User: A phenylalanine on a strand of flagellar assembly factor FliW, from Actinomycetota, sits amid the largely hydrophobic site that this nanobody is modelled against.

Target: MALTLHSTRFGDLEVTDEESIDFPDGLVGLPGTRWALLRRDGDDAPFAWLQSLDEPDLALPVTRPETFFPGFDVVLDEGDVPADLGDPDAVDVWVVVRAIGPIEDFTANLRAPILLAGGVGRQVINRADDAPLRAPLVAGGAA

Starting nanobody: QVQLQESGGGLVQPGGSLRLSCAASGTTYIIIAMGWYRQAPGKERELVASILFEIFKYYAESVEGRFTISRDNVKNTLYLQMNSLKPEDTAMYYCRDLPKDSWGQGTQVTVSS

Structure prediction before any mutation:
């Protein structure tokens, strides 16, 4: 089954069940629980977009953290492990990118990664020692 | 050891066009983020345009609508198409590999009647 959606960024879309992600607890600071993961630049591209299914103006660029952060790890306290994501080896990890201004100013939120499995998403608090809220994407970024 | 070589600069009349190229060598993989910078006499070096993969592009306000950044991943080459050139675009133009923080030697662009 596909849903038709108007996106301010992407125009008219047909969103498949496979692209649809339910976030039962939402994303921090953002409305709604229904999102789609759009791979507009191809399945192998380093970026994807989380498009709100409720808010046409709301789409977030996301990346796989290993693309830019080879030492990245997700560390959760035992009580923080989401029970509904199943096999931890089958969980996809994405991080939201702040893509504003010059590219050297782009950052990723390593503090609150997004865990995806089987159409369910959860944004979690990463307890890793080096998980900044605004980690620079490219090495030449000065503070 | 990435090496960057700019070309395509020169003298041009106001309103004219130039296309700068930056060829990257010394690597077998694609540089994921690159930019064009310029430095006019007596001024600090400033960002003109940058590109991350072929997905995100950024332009300084002073050049938006006139300049276009692009790249050819097969040739590992960065381009800057400069249209409607103005005397204030006169500067040495540098290519930069953002992850490695490596710079080319620069190519001079002079816009003069």
């Amino acid at each position: 089954m596909a849903l038709t959606l108007h996106s301010t960024r992407f125009g008219d879309l047909e969103v498949t069940d496979e692209e649809s992600i339910d976030f039962p607890d939402g994303l921090v600071g953002l409305p709604g629980t229904r999102w789609a993961l759009l791979r507009r630049d191809g399945d192998d591209a380093p970026f994807a977009w989380l498009q709100s299914l409720d808010e046409p103006d709301l789409a977030l660029p996301v990346t796989r953290p290993e693309t830019f952060f080879p030492g990245f790890d997700v560390v959760l306290d035992e009580g923080d492990v989401p029970a509904d994501l199943g096999d931890p080896d089958a969980v996809d990890v994405w991080v939201v990118v702040r893509a504003i201004g010059p590219i050297e100013d782009f950052t990723a939120n390593l503090r609150a990664p997004i865990l995806l499995a089987g159409g369910v998403g959860r944004q979690v608090i990463n307890r890793a020692d080096d998980a900044p809220l605004r980690a620079p994407l490219v090495a030449g970024g000065a503070a | 050891q990435v090496q960057l070589q700019e070309s395509g600069g020169g003298l041009v009349q106001p309103g004219g066009s130039l296309r700068l190229s930056c060829a990257a060598s010394g690597t077998t993989y694609i540089i994921i983020a690159m930019g064009w910078y310029r430095q006019a006499p007596g001024k600090e070096r400033e960002l003109v345009a940058s590109i991350l993969f072929e997905i995100f592009k950024y332009y300084a306000e002073s050049v938006e609508g006139r300049f276009t950044i692009s790249r050819d991943n097969v040739k590992n080459t960065l381009y800057l198409q400069m249209n409607s050139l103005k005397p204030e675009d006169t500067a040495m133009y540098y290519c930069r590999d953002l992850p490695k923080d490596s710079w080319g030697q620069g190519t001079q662009v002079t816009v003069s009647s």

How do they meet?

Reply: That residue is target Phe47, surrounded by the binder's CDR2 residues Leu52, Phe53, Ile55 and Phe56. Elsewhere, target Glu104 forms a hydrogen bond with binder Tyr37 and a salt bridge with binder Arg96. Numbering is sequential along each chain, with no antibody scheme. Every binding verdict here, like every structure, is computed rather than measured. Each mutant is built on and compared with the incumbent, the best design so far.

User: Binder Phe53 rests against target Pro46, Phe47 and Phe68. Weaker or stronger with F53L?

Reply: Weaker, by prediction, and no reliable pose emerges. Leucine probably covers this cluster of rings less well than an aromatic side chain.

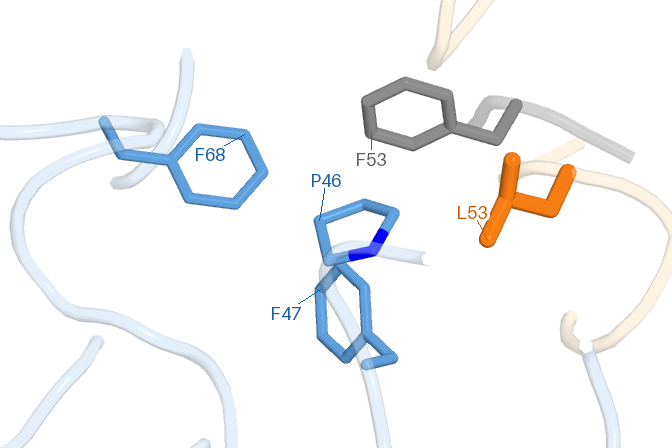
F53L is shown with the old side chain gray, the new one orange, and target Pro46, Phe47 and Phe68 blue. Only one of the repeated predictions is pictured each time, with dashes for its possible hydrogen bonds; the text goes by what most predictions agree on, which may be fewer bonds.

User: Binder Leu52 touches target Phe47, Ile103 and Phe106. Verdict on L52V?

Reply: Detrimental, as modelled. The mutant's placement is uncertain, but valine may be too short to reach those hydrophobic partners.

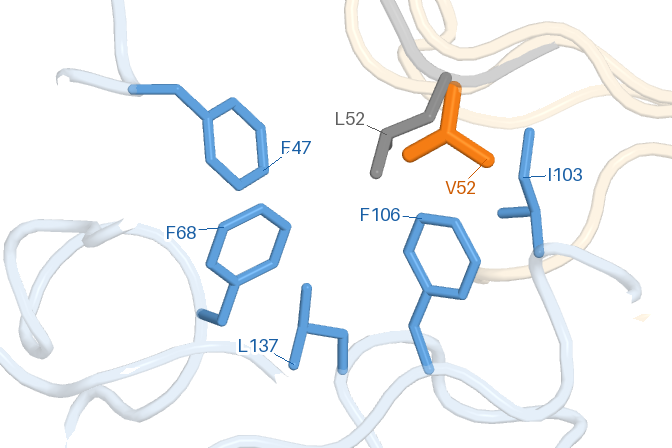
L52V is laid onto the earlier pose, beside target Phe47, Ile103 and Phe106.

User: Characterise F53Y, which adds a hydroxyl to the ring facing target Pro46, Phe47 and Phe68.

Reply: Improved predicted binding, making this the incumbent. Binder Tyr53 keeps all those partners, and binder Ala33 now meets target Val138. Retaining the ring likely preserves the fit, though the contacts reveal no specific role for the hydroxyl.

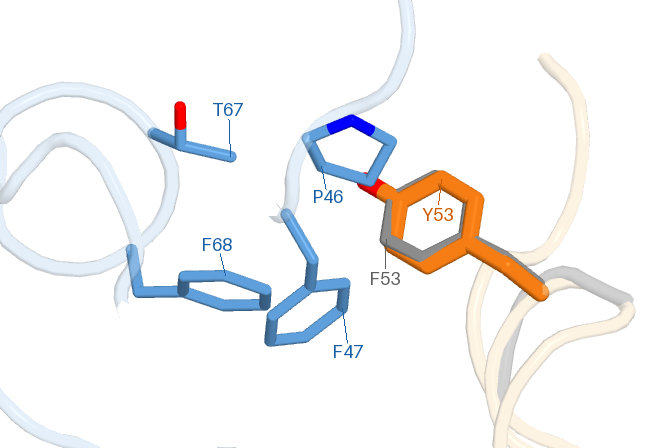
F53Y appears with target Pro46, Phe47, Thr67 and Phe68.

User: Should Y53W, replacing that tyrosine against the same target rings, be avoided?

Reply: Yes, computed binding drops, leaving no dependable pose. Tryptophan may be too bulky, suggesting that size matters as well as aromaticity.

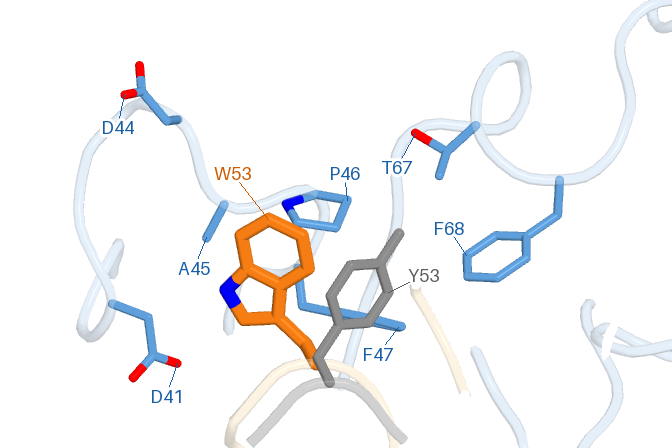
Y53W appears with target Pro46, Phe47 and Phe68.

User: Binder Phe56 lies among target Phe47, Trp49, Pro61, Ala99, Ile103 and Phe106. Is it true that F56Y outperforms the incumbent?

Reply: No, it is predicted to underperform badly, and cannot be placed with confidence. This nonpolar pocket probably offers a hydroxyl neither room nor a hydrogen-bond partner, so the same swap fares very differently at binder positions 53 and 56.

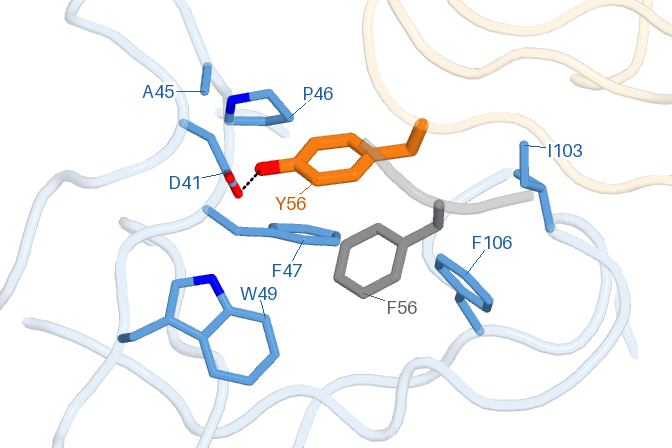
F56Y is drawn among target Phe47, Trp49, Ile103 and Phe106.

User: In CDR1, Tyr29 has no lasting target contact, while Ile32 leans on target Phe68. Weaker or stronger with Y29E plus I32P?

Reply: Stronger in the prediction, so both edits join the incumbent. Binder Glu29 still lacks a steady partner, Pro32 only grazes target Phe68, and CDR3's Leu98 gains contact with target Glu104. Proline might stiffen the loop, but neither edit can be credited alone.

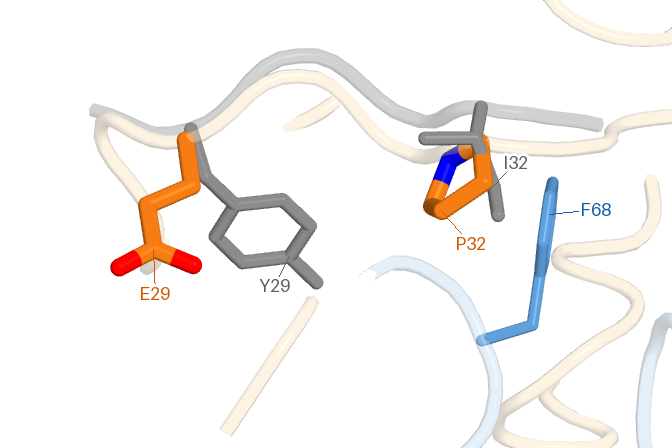
I32P and Y29E are shown with target Phe68.

User: Binder Ala33 meets target Val138, and binder Ile51 just brushes target Ile103. Verdict on A33G with I51M?

Reply: Detrimental to predicted binding. Binder Gly33 loses target Val138 and binder Met51 remains marginal, although binder Phe56 regains a lapsed contact with target Pro61. Losing alanine's methyl group may be the cost, but methionine could contribute.

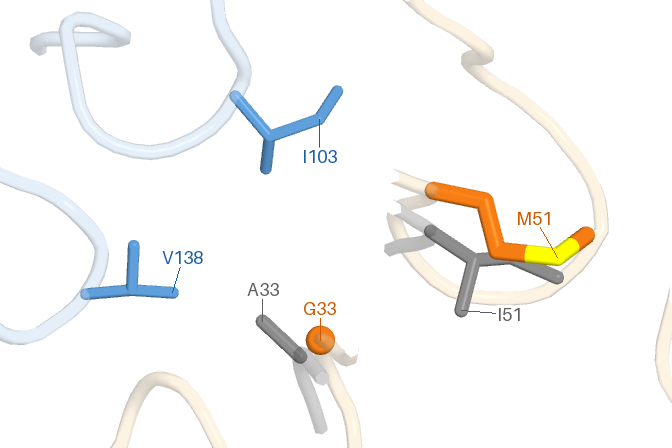
A33G and I51M are shown with target Ile103 and Val138.

User: Binder Leu52 now touches target Phe68 as well as Phe47, Ile103 and Phe106. Characterise L52R.

Reply: Severely impaired binding is predicted, with no trustworthy pose. Burying a long, charged side chain among these hydrophobic residues is probably costly.

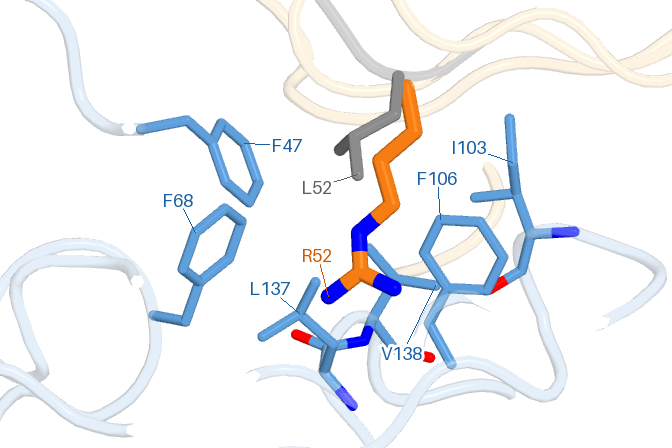
L52R is overlaid on the earlier pose, with target Phe47, Phe68, Ile103 and Phe106.

User: Binder Tyr53 covers target Pro46, Phe47 and Phe68, and binder Ile55 touches target Asp41 and Phe47. Should Y53R with I55M be avoided?

Reply: Yes, expected binding drops sharply, and the pose is unresolved. Losing the aromatic ring is a plausible cause, given F53L, but methionine's share is unknown.

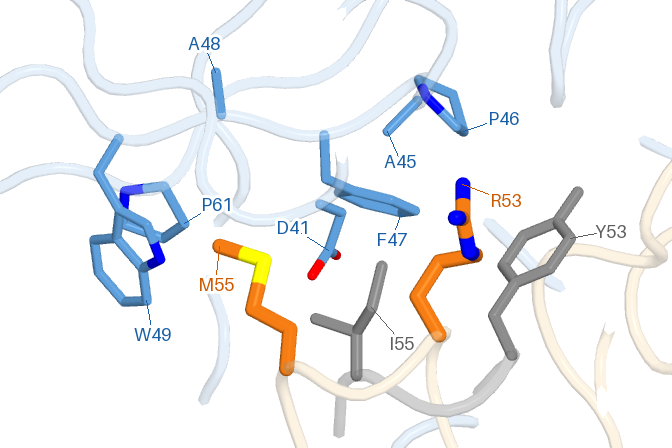
Y53R and I55M appear with target Asp41, Pro46 and Phe47.

User: Does I51P, replacing a residue that only skims target Ile103, outperform the incumbent?

Reply: No, its predicted binding falls far short, with no settled pose. So faint a contact hardly explains that. Proline removes a backbone hydrogen-bond donor and may distort the start of CDR2.

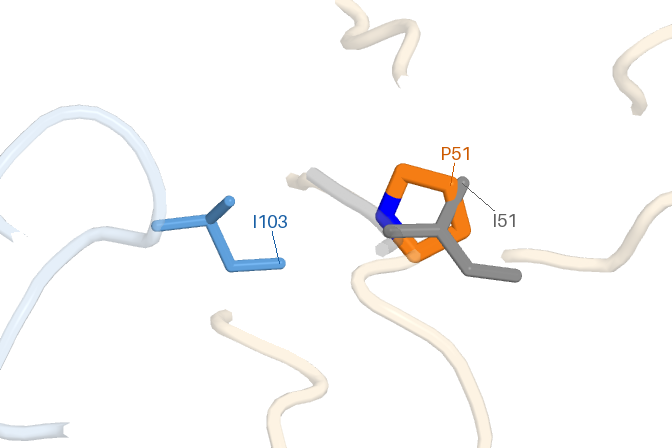
I51P is laid onto the earlier pose, near target Ile103.

User: Binder Leu52 sits against target Phe47, Phe68, Ile103 and Phe106, while CDR2's Tyr58 lies along target Gly101 and Pro102. Weaker or stronger with L52I plus Y58W?

Reply: Much weaker, as computed, and the new contacts are uncertain. Isoleucine branches nearer the backbone and tryptophan adds bulk, so either could spoil the fit.

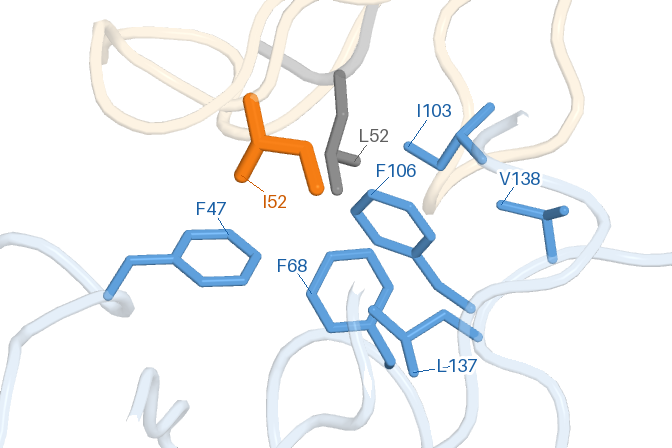
L52I is drawn with target Phe47, Phe68, Ile103 and Phe106.

User: Binder Leu98 rests on target Glu104 and Val138. Verdict on L98N?

Reply: Highly detrimental, by prediction. Binder Asn98 makes only glancing contact with target Glu104 and Ala139. A polar amide apparently cannot replace leucine's nonpolar packing, even beside a charged residue.

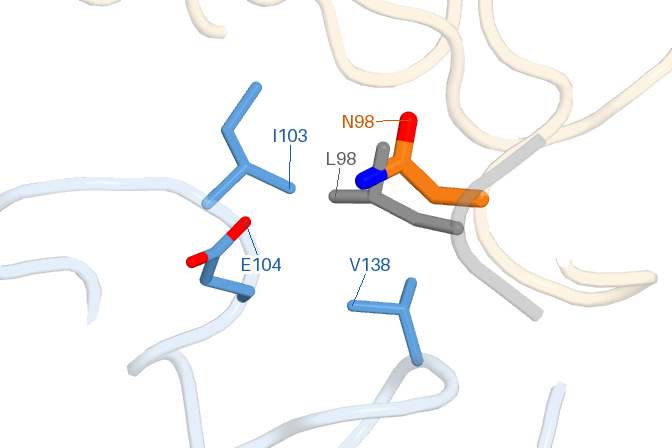
L98N appears with target Ile103, Glu104 and Val138.

User: Characterise A33V with Y58L, where the alanine touches target Val138 and the tyrosine target Gly101 and Pro102.

Reply: Greatly impaired binding, as modelled, without a convincing pose. Valine may crowd a small space, or leucine may lack the flat face that suits this target loop; the pair leaves that open.

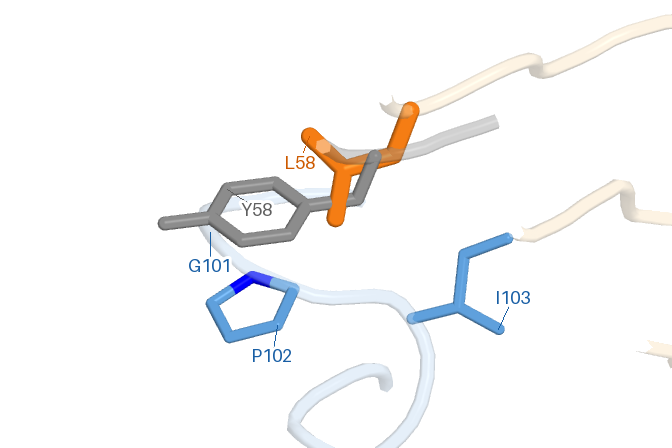
Y58L is shown beside target Gly101, Pro102 and Ile103.

User: Should L52Y be avoided? It puts a ring where leucine meets target Phe47, Phe68, Ile103 and Phe106.

Reply: Yes, predicted binding falls steeply, and no clear pose forms. Tyrosine is probably too large. With valine and arginine also losing, this spot seems to select for both size and hydrophobicity.

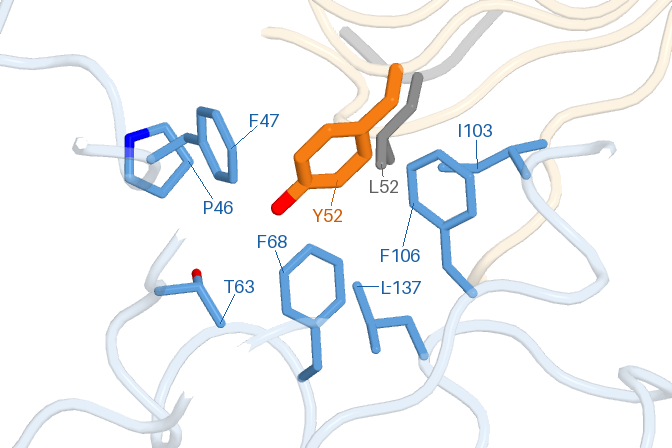
L52Y is drawn among target Phe47, Phe68, Ile103 and Phe106.

User: Binder Tyr58 covers target Gly101 and Pro102, while CDR3's Asp101 has no regular partner. Does Y58T with D101Q outperform the incumbent?

Reply: No, it underperforms in the prediction. Binder Thr58 touches target Ile103 instead, binder Gln101 scarcely reaches target Ala139, and the binder's framework Leu47 loses target Pro102. The missing ring may loosen the hold on this loop, though the edits are not separated.

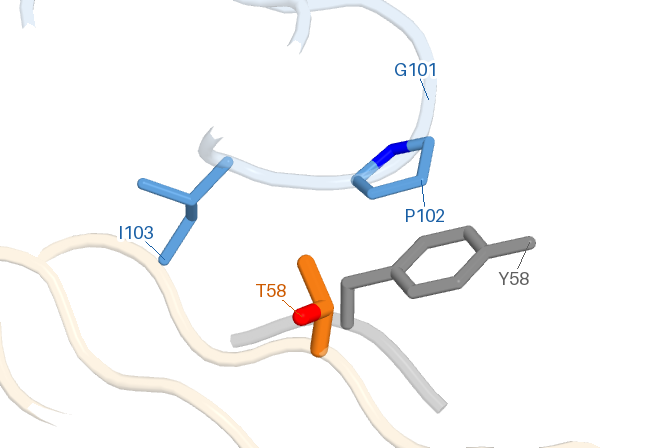
Y58T appears with target Gly101, Pro102 and Ile103.

User: Weaker or stronger with Y58I alone, replacing the same ring over target Gly101 and Pro102?

Reply: Weaker, as computed. Binder Ile58 and Leu98 pick up target Ile103, but binder Ala33, Leu47 and Ser50 lose target Val138, Pro102 and Ile103, respectively. Such scattered losses suggest that the tyrosine helps seat the whole binder.

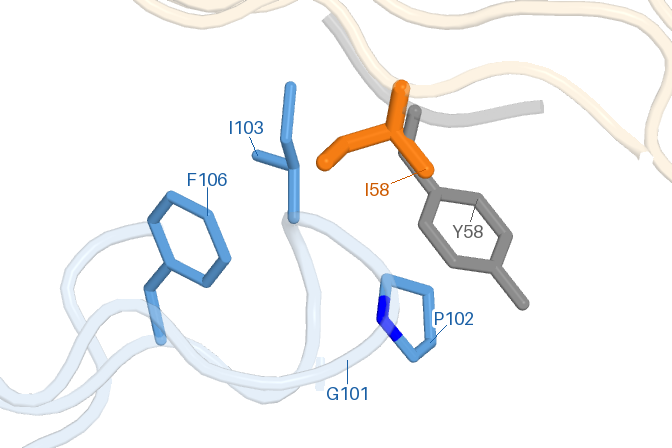
Y58I is shown with target Gly101, Pro102, Ile103 and Phe106.

User: Binder Ile55 contacts target Asp41 and Phe47. Verdict on I55V?

Reply: Beneficial, by prediction, and it becomes the incumbent. Binder Val55 keeps both partners, while binder Phe56 again reaches target Pro61. The smaller side chain may let its neighbour settle deeper, though that contact also returns in the losing A33G and I51M mutant, so it guarantees nothing.

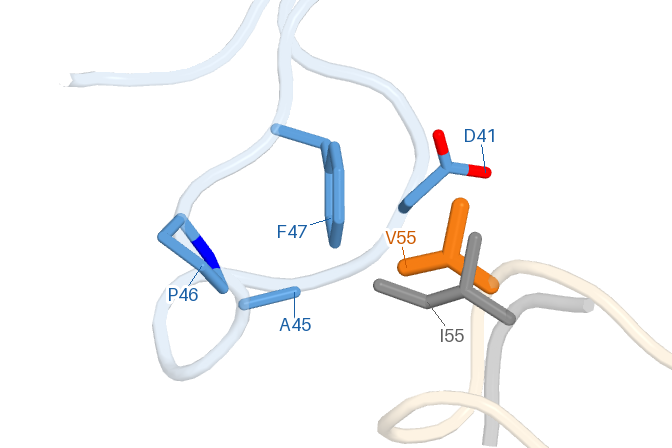
I55V appears with target Asp41, Ala45, Pro46 and Phe47.

User: Which design is best overall?

Reply: The one carrying Y29E, I32P, F53Y and I55V. Its predicted binding is far better than the starting nanobody's, with moderate confidence in the modelled interface.

Final nanobody: QVQLQESGGGLVQPGGSLRLSCAASGTTEIIPAMGWYRQAPGKERELVASILYEVFKYYAESVEGRFTISRDNVKNTLYLQMNSLKPEDTAMYYCRDLPKDSWGQGTQVTVSS

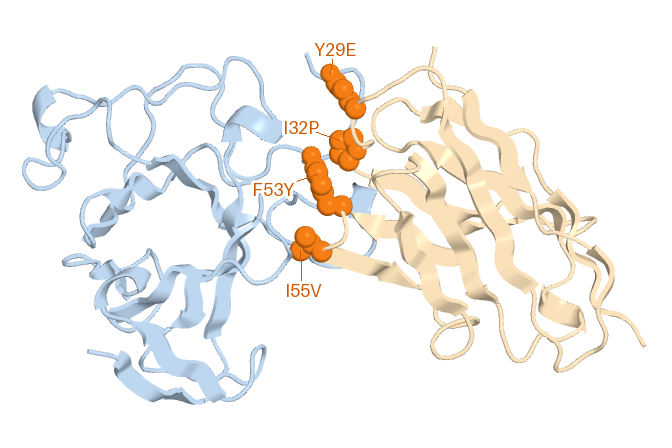
The final complex shows the target pale blue, the binder pale orange, and side chains changed from the start as orange spheres.

User: What does this target want from a binder?

Reply: The predictions favor a closely fitted, hydrophobic CDR2 around target Phe47, Ile103 and Phe106. On the binder, that means leucine at 52, tyrosine at 53, compact valine at 55, phenylalanine in the pocket at 56, and tyrosine at 58 against target Gly101 and Pro102. Around that core, binder Ala33 meets target Val138, while nonpolar Leu98 and hydrogen-bonding Tyr37 on the binder engage target Glu104. The starting salt bridge is not among the final contacts, and Y29E and I32P are supported only as a pair.

The predictions disfavor a shorter, charged or bulky residue at binder position 52, leucine or tryptophan at 53, a hydroxyl at 56, loss of the ring at 58, proline at 51 and a polar amide at 98.